Mutating a minibinder against ribosomal protein uL23

The target is large ribosomal subunit protein uL23 from Pseudothermotoga lettingae.

Target sequence: MNQQKLTHYDILIKPITTEKTMLDREKRKYVFEVNVLSNKALVKNAVESLFNVKVEKVNISLVKPKPKRRGRFEGKTRRWKKAVVTLKEGYTIKELEGQQ

Starting binder, 81 residues: SYEEEEREAKREIKRLEKAYEKVKEAVDKGEHKDEDNREKLLKALIQSIFAINDIFYRGFRFENAKELHEKLFELKNFVMQ

Predicted starting complex, target first:
Amino acid sequence: MNQQKLTHYDILIKPITTEKTMLDREKRKYVFEVNVLSNKALVKNAVESLFNVKVEKVNISLVKPKPKRRGRFEGKTRRWKKAVVTLKEGYTIKELEGQQ
Amino acid sequence: SYEEEEREAKREIKRLEKAYEKVKEAVDKGEHKDEDNREKLLKALIQSIFAINDIFYRGFRFENAKELHEKLFELKNFVMQ
């Protein structure tokens, strides 16, 4: 079933790298910006396929961009999704670690 | 500006094409059989995949970028197996 025609190529947009998310990786939690049309099942499959790991759970948050109080906002008010992916015990994503 | 972003995206695709060719040559020579090299090659392939994902998400879906994206996934899958 080709729901939404989203392939795993299009689900994960980029890893989110901040001081907090780097600390969360010690708890097997990896944070990504994901396609707004994605859901937990699509994100799980994309992470498992891309990194060859097993996912315990996915938590998705819809993030709203803050509006500017001055001037006009057009074309840049899109919501985006943040996914916190928790891996099963024993798994890490080596391709995101040790590079920074 | 949009024009500057488009030019930057085209340059990035060219850089990623060259990166793909280097990884492909290393894999053809069997360098991925060494665990440290395998990990390094996978990091490069995955970073390239994310770079193209970002370009697509910003609206720049060049045909050569789509072709490169598919080749990157194929090579990544081959190295991971």

Every structure and binding effect here is a computational prediction, and none was measured experimentally.

The first design carries Leu42Asn, in the binder's second helix. Its predicted affinity for the target worsens. Leu42 only grazes the target's Glu95, whereas asparagine hydrogen-bonds to it. Meanwhile, the binder's third helix loses contacts with the target's Ser49, Leu50 and Phe51. The new bond apparently does not pay for those losses, and the starting binder remains the running best.

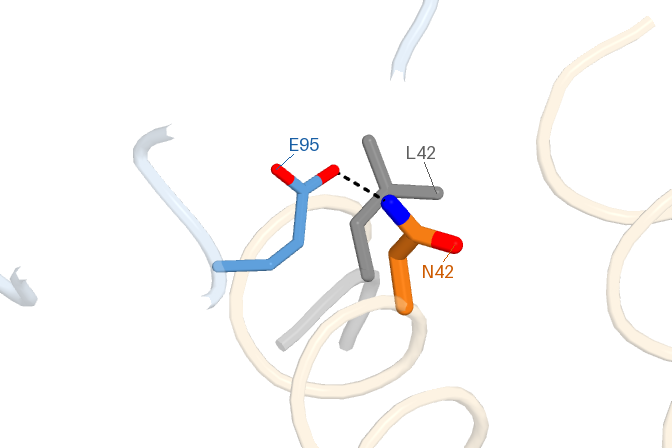
Leu42Asn beside the target's Glu95, with the old side chain gray, the new one orange and target residues blue. Each close-up shows one of several predicted models, with close polar atoms joined by dashes; the text goes by what most predictions agree on, which may be fewer bonds.

The next design combines Lys43Phe, Asn53Thr, Glu70Ser and Phe73His. On this prediction, they would make binding weaker. Lys43 rests against the target's Glu95, which phenylalanine only brushes. Threonine loses the hydrogen bonds that Asn53 makes to the backbone of the target's Tyr9 and Leu12. In the third helix, histidine keeps Phe73's contact with the target's Tyr9 but loses Leu50, while position 70 stays out of contact. No single mutation can be blamed, and all are discarded.

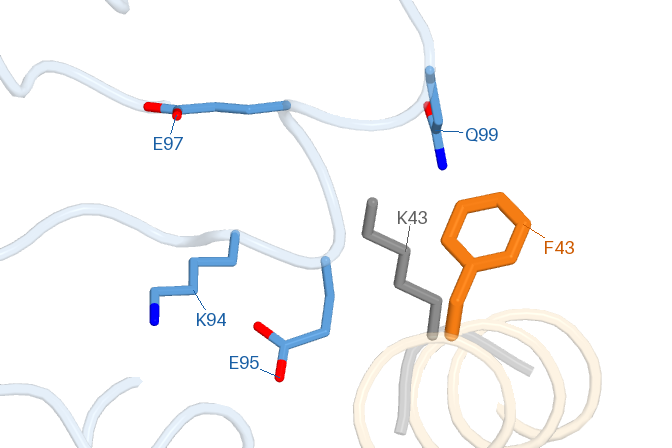
Lys43Phe with the target's Lys94, Glu95, Glu97 and Gln99.

With Asn53Ile and Arg61His, affinity probably sinks far below the running best. The variant cannot be placed reliably on the target, so its contacts are unknown. Isoleucine has no amide to replace Asn53's backbone hydrogen bonds, and histidine is a poor substitute in the salt bridge from Arg61, in a binder loop, to the target's Asp10. Either could matter, and neither is kept.

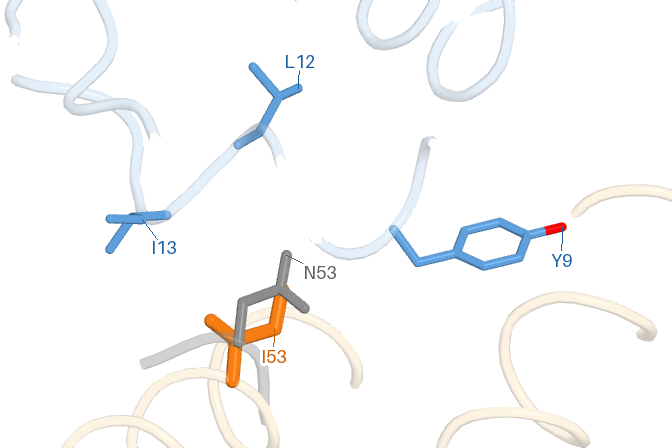
Asn53Ile with the target's Tyr9, Leu12 and Ile13.

Our model suggests that Phe73Ser has little effect on recognition of the target. The phenyl ring lies against the target's Tyr9 and Leu50, while serine makes no lasting contact. Phenylalanine therefore seems to contribute less than its contacts imply. The running best is unchanged.

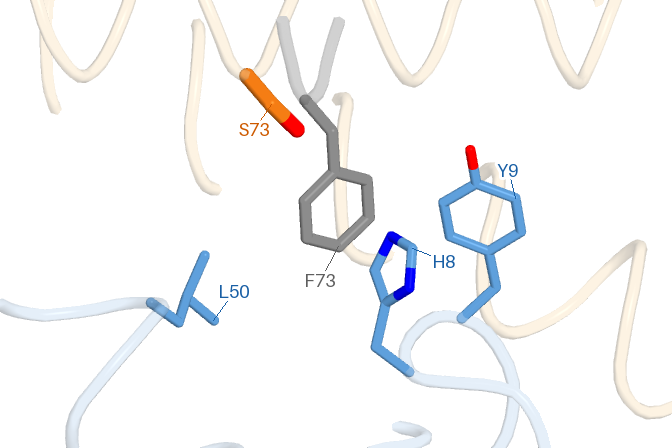
Phe73Ser with the target's His8, Tyr9 and Leu50.

Glu39Gln and Asp54Glu next modify the second helix, and predicted affinity rises. Glu39 skims the target's Lys94, and neutral glutamine skims Glu95 as well. Asp54 has only a glancing contact with the target's Ile13, whereas the longer glutamate forms a salt bridge with Lys14. Removing a negative charge near Glu95 could help, as could the bridge. Both mutations enter the running best.

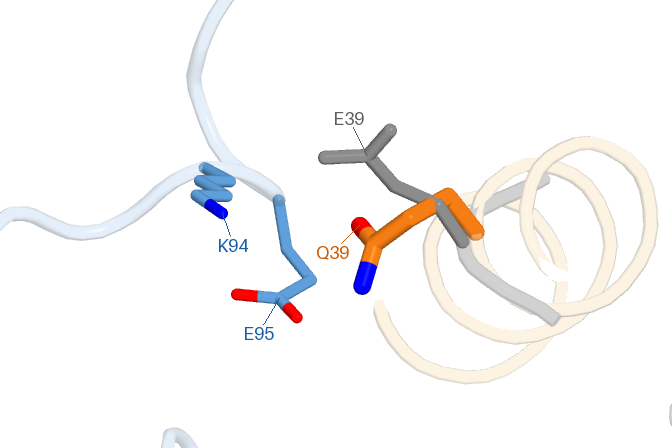
Glu39Gln with the target's Lys94 and Glu95.

Next comes Asn53Asp, and predicted affinity worsens sharply. No dependable binding arrangement emerges. Aspartate is nearly the same shape as asparagine, but it cannot donate hydrogen bonds to backbone carbonyls, and it would put a negative charge near the target's Asp10. This lone mutation suggests that the amide itself matters, and Asn53 stays.

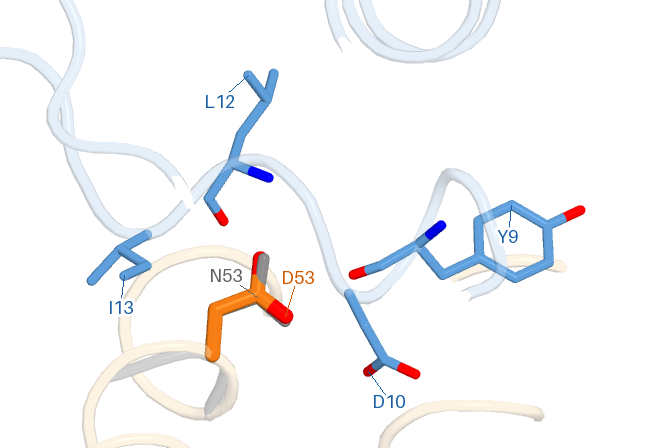
Asn53Asp, overlaid on the earlier design's pose, with the target's Tyr9, Asp10, Leu12 and Ile13.

On this prediction, Ile46Phe would make binding weaker. Ile46, in the second helix, sits against the target's Phe51 and Glu95, and the ring adds Leu50. Although the binder gains other contacts too, its Phe50, one turn along, loses the target's Leu12, Ile13 and Phe32. The extra bulk may unseat this well-embedded neighbor. Isoleucine is retained.

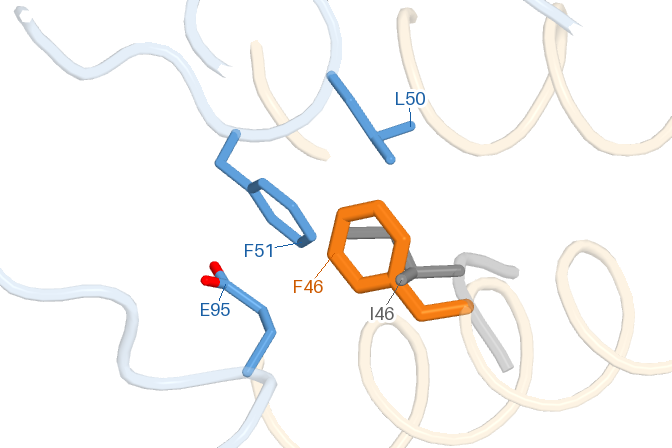
Ile46Phe with the target's Leu50, Phe51 and Glu95.

The Arg61Lys variant's affinity probably rises above the running best. Arginine forms a salt bridge with the target's Asp10, while lysine keeps the positive charge but has no persistent partner. The contacts do not explain the gain, though the bridge appears dispensable. Lys61 is carried forward.

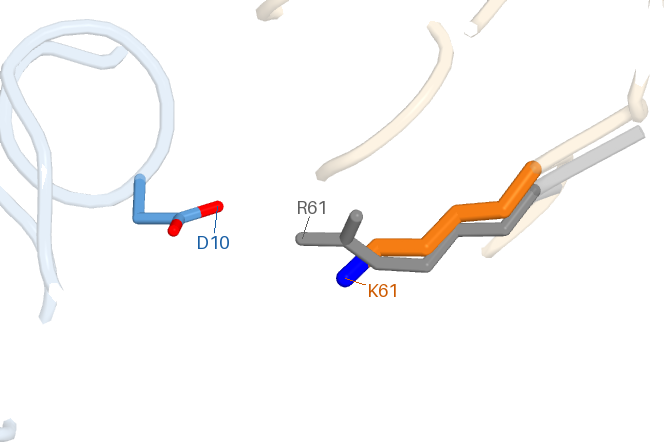
Arg61Lys with the target's Asp10.

Our model suggests that Phe73Trp enhances recognition of the target. In the running best, Phe73 meets the target's His8 and Leu50, and the larger indole instead spans Tyr9, Ser49 and Leu50. The binder's Ile46 also reaches the target's Leu50, while its Gln39 and Asn53 gain hydrogen bonds to Glu95 and the Tyr9 backbone, respectively. Since serine here costs little, tryptophan plausibly fills the site in a way phenylalanine cannot. It joins the running best.

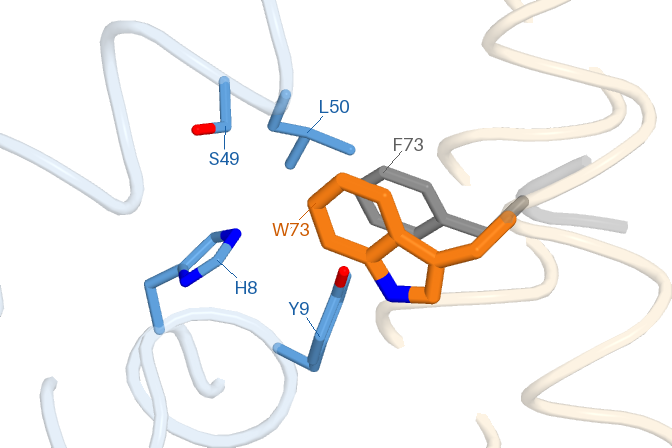
Phe73Trp with the target's His8, Tyr9, Ser49 and Leu50.

Asn53Val and Tyr57Thr together modify the second helix, and predicted affinity falls steeply. Valine leans on the target's Ile13 but cannot reproduce the hydrogen bonds to Tyr9 and Leu12. Tyr57 covers the target's Ile13 and Asn35, whereas threonine scarcely reaches Ile13. The binder's Gln39 and His69 also lose hydrogen bonds. The result fits a need for Asn53, although Thr57 may share the blame. Both mutations are dropped.

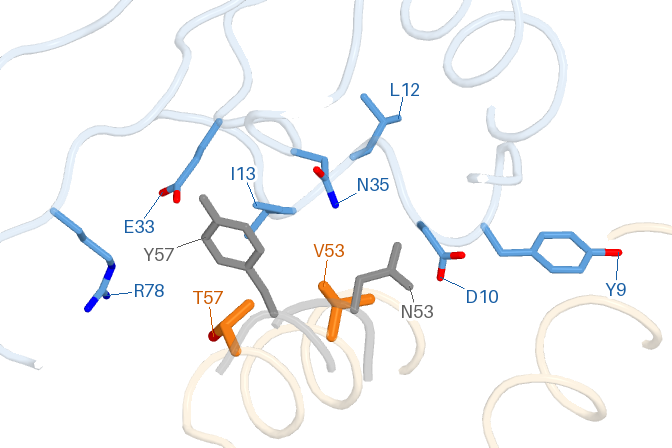
Asn53Val and Tyr57Thr with the target's Tyr9, Asp10, Leu12, Ile13, Glu33, Asn35 and Arg78.

The following design carries Gln47Glu, and predicted affinity is roughly maintained. Gln47, in the second helix, only brushes the target's Gln99, and glutamate makes no regular contact. This position seems peripheral enough to tolerate the charge. The running best keeps glutamine.

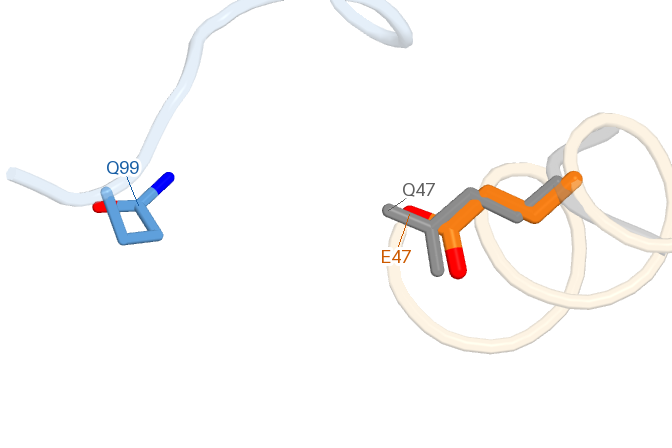
Gln47Glu with the target's Gln99.

On this prediction, Leu42Glu would make binding much weaker. Glutamate replaces leucine's light touch on the target's Glu95 with a nearby like charge, and the binder's Gln39 loses its hydrogen bond to that residue. Together with Leu42Asn, this suggests that the position prefers a nonpolar side chain, with repulsion adding a further penalty. Leucine stays.

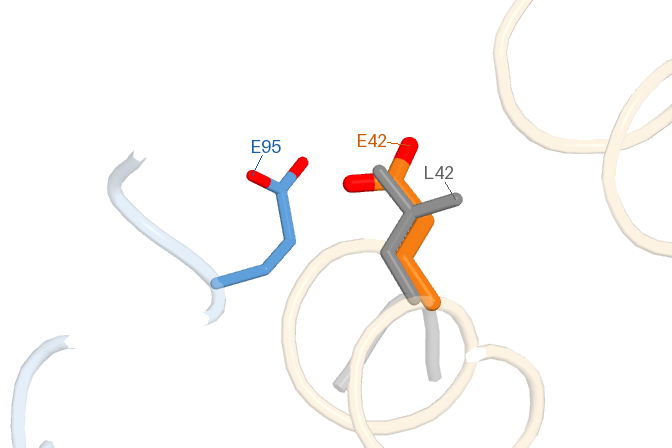
Leu42Glu with the target's Glu95.

With Gln39His and Trp73Gln, affinity probably sinks far below the running best. Histidine rests on the target's Lys94 instead of hydrogen-bonding to Glu95. Glutamine merely grazes the target's His8 and Tyr9, giving up tryptophan's broad coverage, and the binder's Ile46 loses the target's Leu50. Removing the indole is a plausible cause, but its effect cannot be separated from that of His39. Neither mutation is adopted.

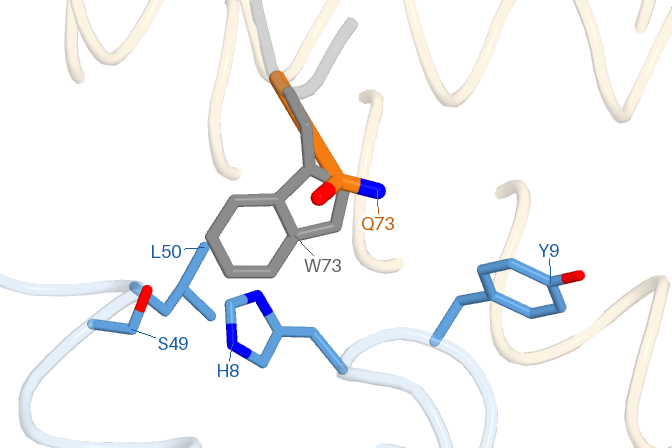
Trp73Gln with the target's His8, Tyr9, Ser49 and Leu50.

Our model suggests that Glu54Asp leaves recognition of the target about the same. In the running best, Glu54 lies against the target's Ile13 without its earlier bridge to Lys14. Aspartate keeps the Ile13 contact, although the binder's Phe50 loses the target's Phe51. Side-chain length at 54 seems unimportant in this setting, and glutamate remains.

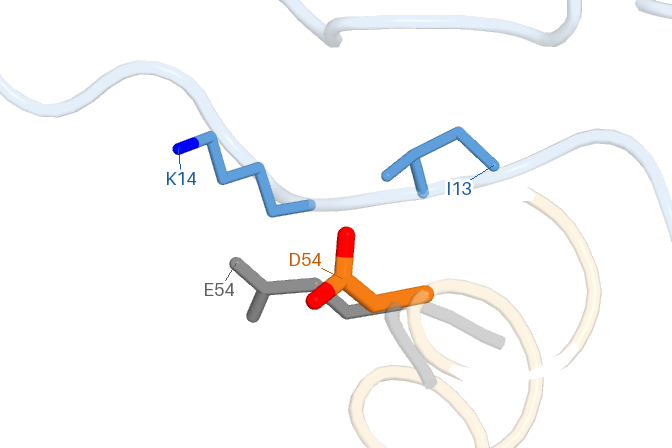
Glu54Asp with the target's Ile13 and Lys14.

The binder is next modified through Asp34Glu, Gln39Leu, Tyr57Asp and Lys61Arg, and its predicted affinity rises. Position 34, in a loop, stays out of contact. Leu39 trades a hydrogen bond for packing against the target's Lys94 and Glu95, whose side chains have nonpolar stems. Asp57 keeps the target's Ile13 but loses Asn35 and sits near the like charge of Glu33. Arg61 restores the bridge to the target's Asp10. Given the earlier gain with lysine, arginine need not be the helpful change, and no mutation can be credited alone. All four enter the running best.

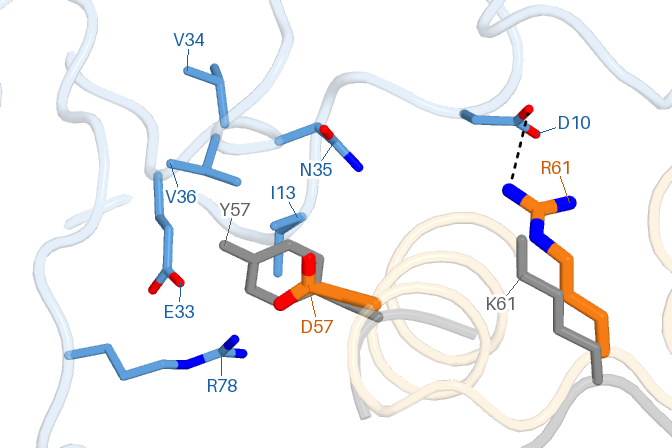
Tyr57Asp and Lys61Arg with the target's Asp10, Ile13, Glu33, Val34, Asn35, Val36 and Arg78.

Next is Lys76Arg, in the third helix, and predicted affinity worsens greatly. Both side chains hydrogen-bond to the backbone of the target's Ser49 and Leu50 and lie against Leu50. The binder's Met80 loses the target's Phe51, but its Glu54 and Asp57 gain salt bridges to Lys14 and Arg78, respectively. These contacts do not account for so large a drop. Lysine is kept.

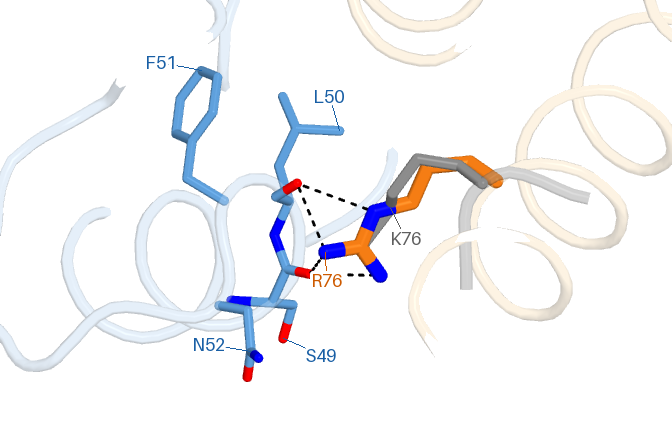
Lys76Arg with the target's Ser49, Leu50, Phe51 and Asn52.

On this prediction, Met80Phe would make binding little different. Near the end of the third helix, methionine contacts the target's Leu50, Phe51 and Asn52, and phenylalanine exchanges Leu50 for Glu95. The binder's Ile49 and Phe50 pick up nonpolar contacts with no clear benefit. Either hydrophobic residue seems to serve, and Met80 stays.

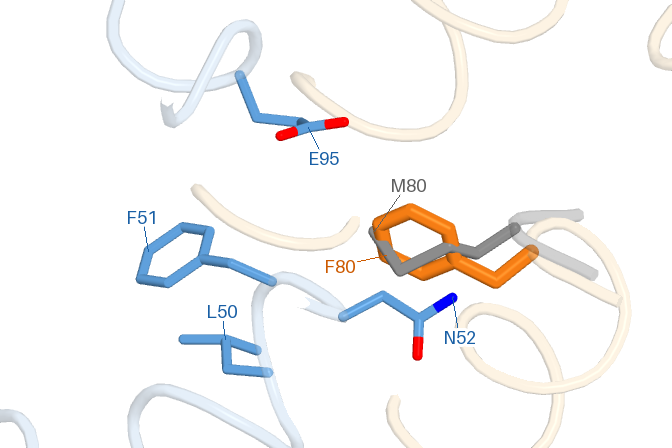
Met80Phe with the target's Leu50, Phe51, Asn52 and Glu95.

With Ile46Leu, Phe56Lys, Arg61Lys and Trp73Ile, affinity probably sinks far below the running best. The predicted placement is too uncertain to assign new contacts. Ile46 and Trp73 both adjoin the target's Leu50, so reshaping them together could disrupt that patch. Phe56 only skims the target's Asp10, and lysine at 61 was favorable earlier. The cause remains unresolved, and the set is discarded.

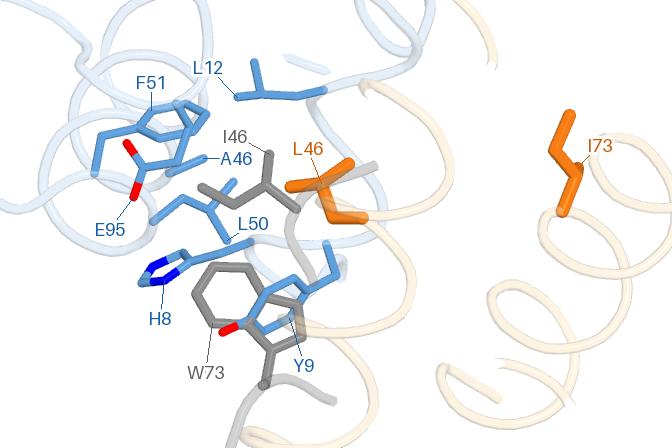
Ile46Leu and Trp73Ile with the target's His8, Tyr9, Leu12, Ala46, Leu50, Phe51 and Glu95.

The best design overall differs from the start by Asp34Glu, Glu39Leu, Asp54Glu, Tyr57Asp and Phe73Trp. It is predicted to bind far better, with a confidently modelled interface.

Final sequence: SYEEEEREAKREIKRLEKAYEKVKEAVDKGEHKEEDNRLKLLKALIQSIFAINEIFDRGFRFENAKELHEKLWELKNFVMQ

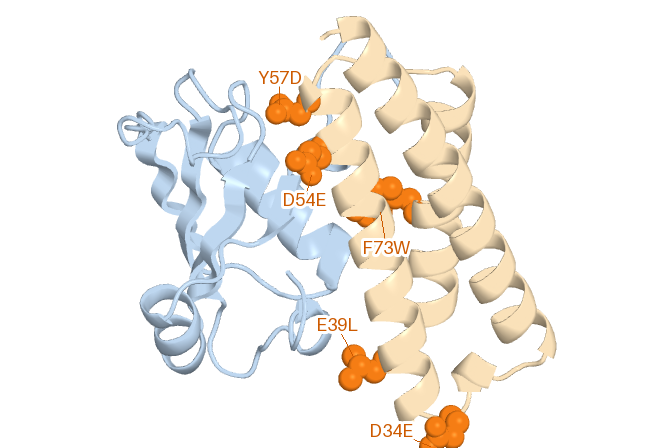
The final complex, with the target pale blue, the binder pale orange and side chains that differ from the start as orange spheres.

For this target, the predictions favor a binder with a nonpolar core of contacts flanked by hydrogen bonds to the target's backbone. The binder's Phe50, never mutated, covers the target's Leu12 to Pro15 and Leu50. Beside it, isoleucine suits position 46 better than phenylalanine, tryptophan at 73 spans the target's Tyr9, Ser49 and Leu50, and methionine or phenylalanine serves at 80. Asparagine is favored at 53, for the backbone of the target's Tyr9 and Leu12, and lysine at 76, for that of Ser49 and Leu50.

Near the target's Glu95, the predictions favor leucine at binder position 42, while support for Leu39 and Asp57 comes only from a combined change. Positions 47 and 54 tolerate the conservative swaps tried, and position 61 works with lysine or arginine. The changes to avoid are a polar or especially an acidic residue at 42, an aromatic ring at 46, loss of the amide at 53 and arginine at 76.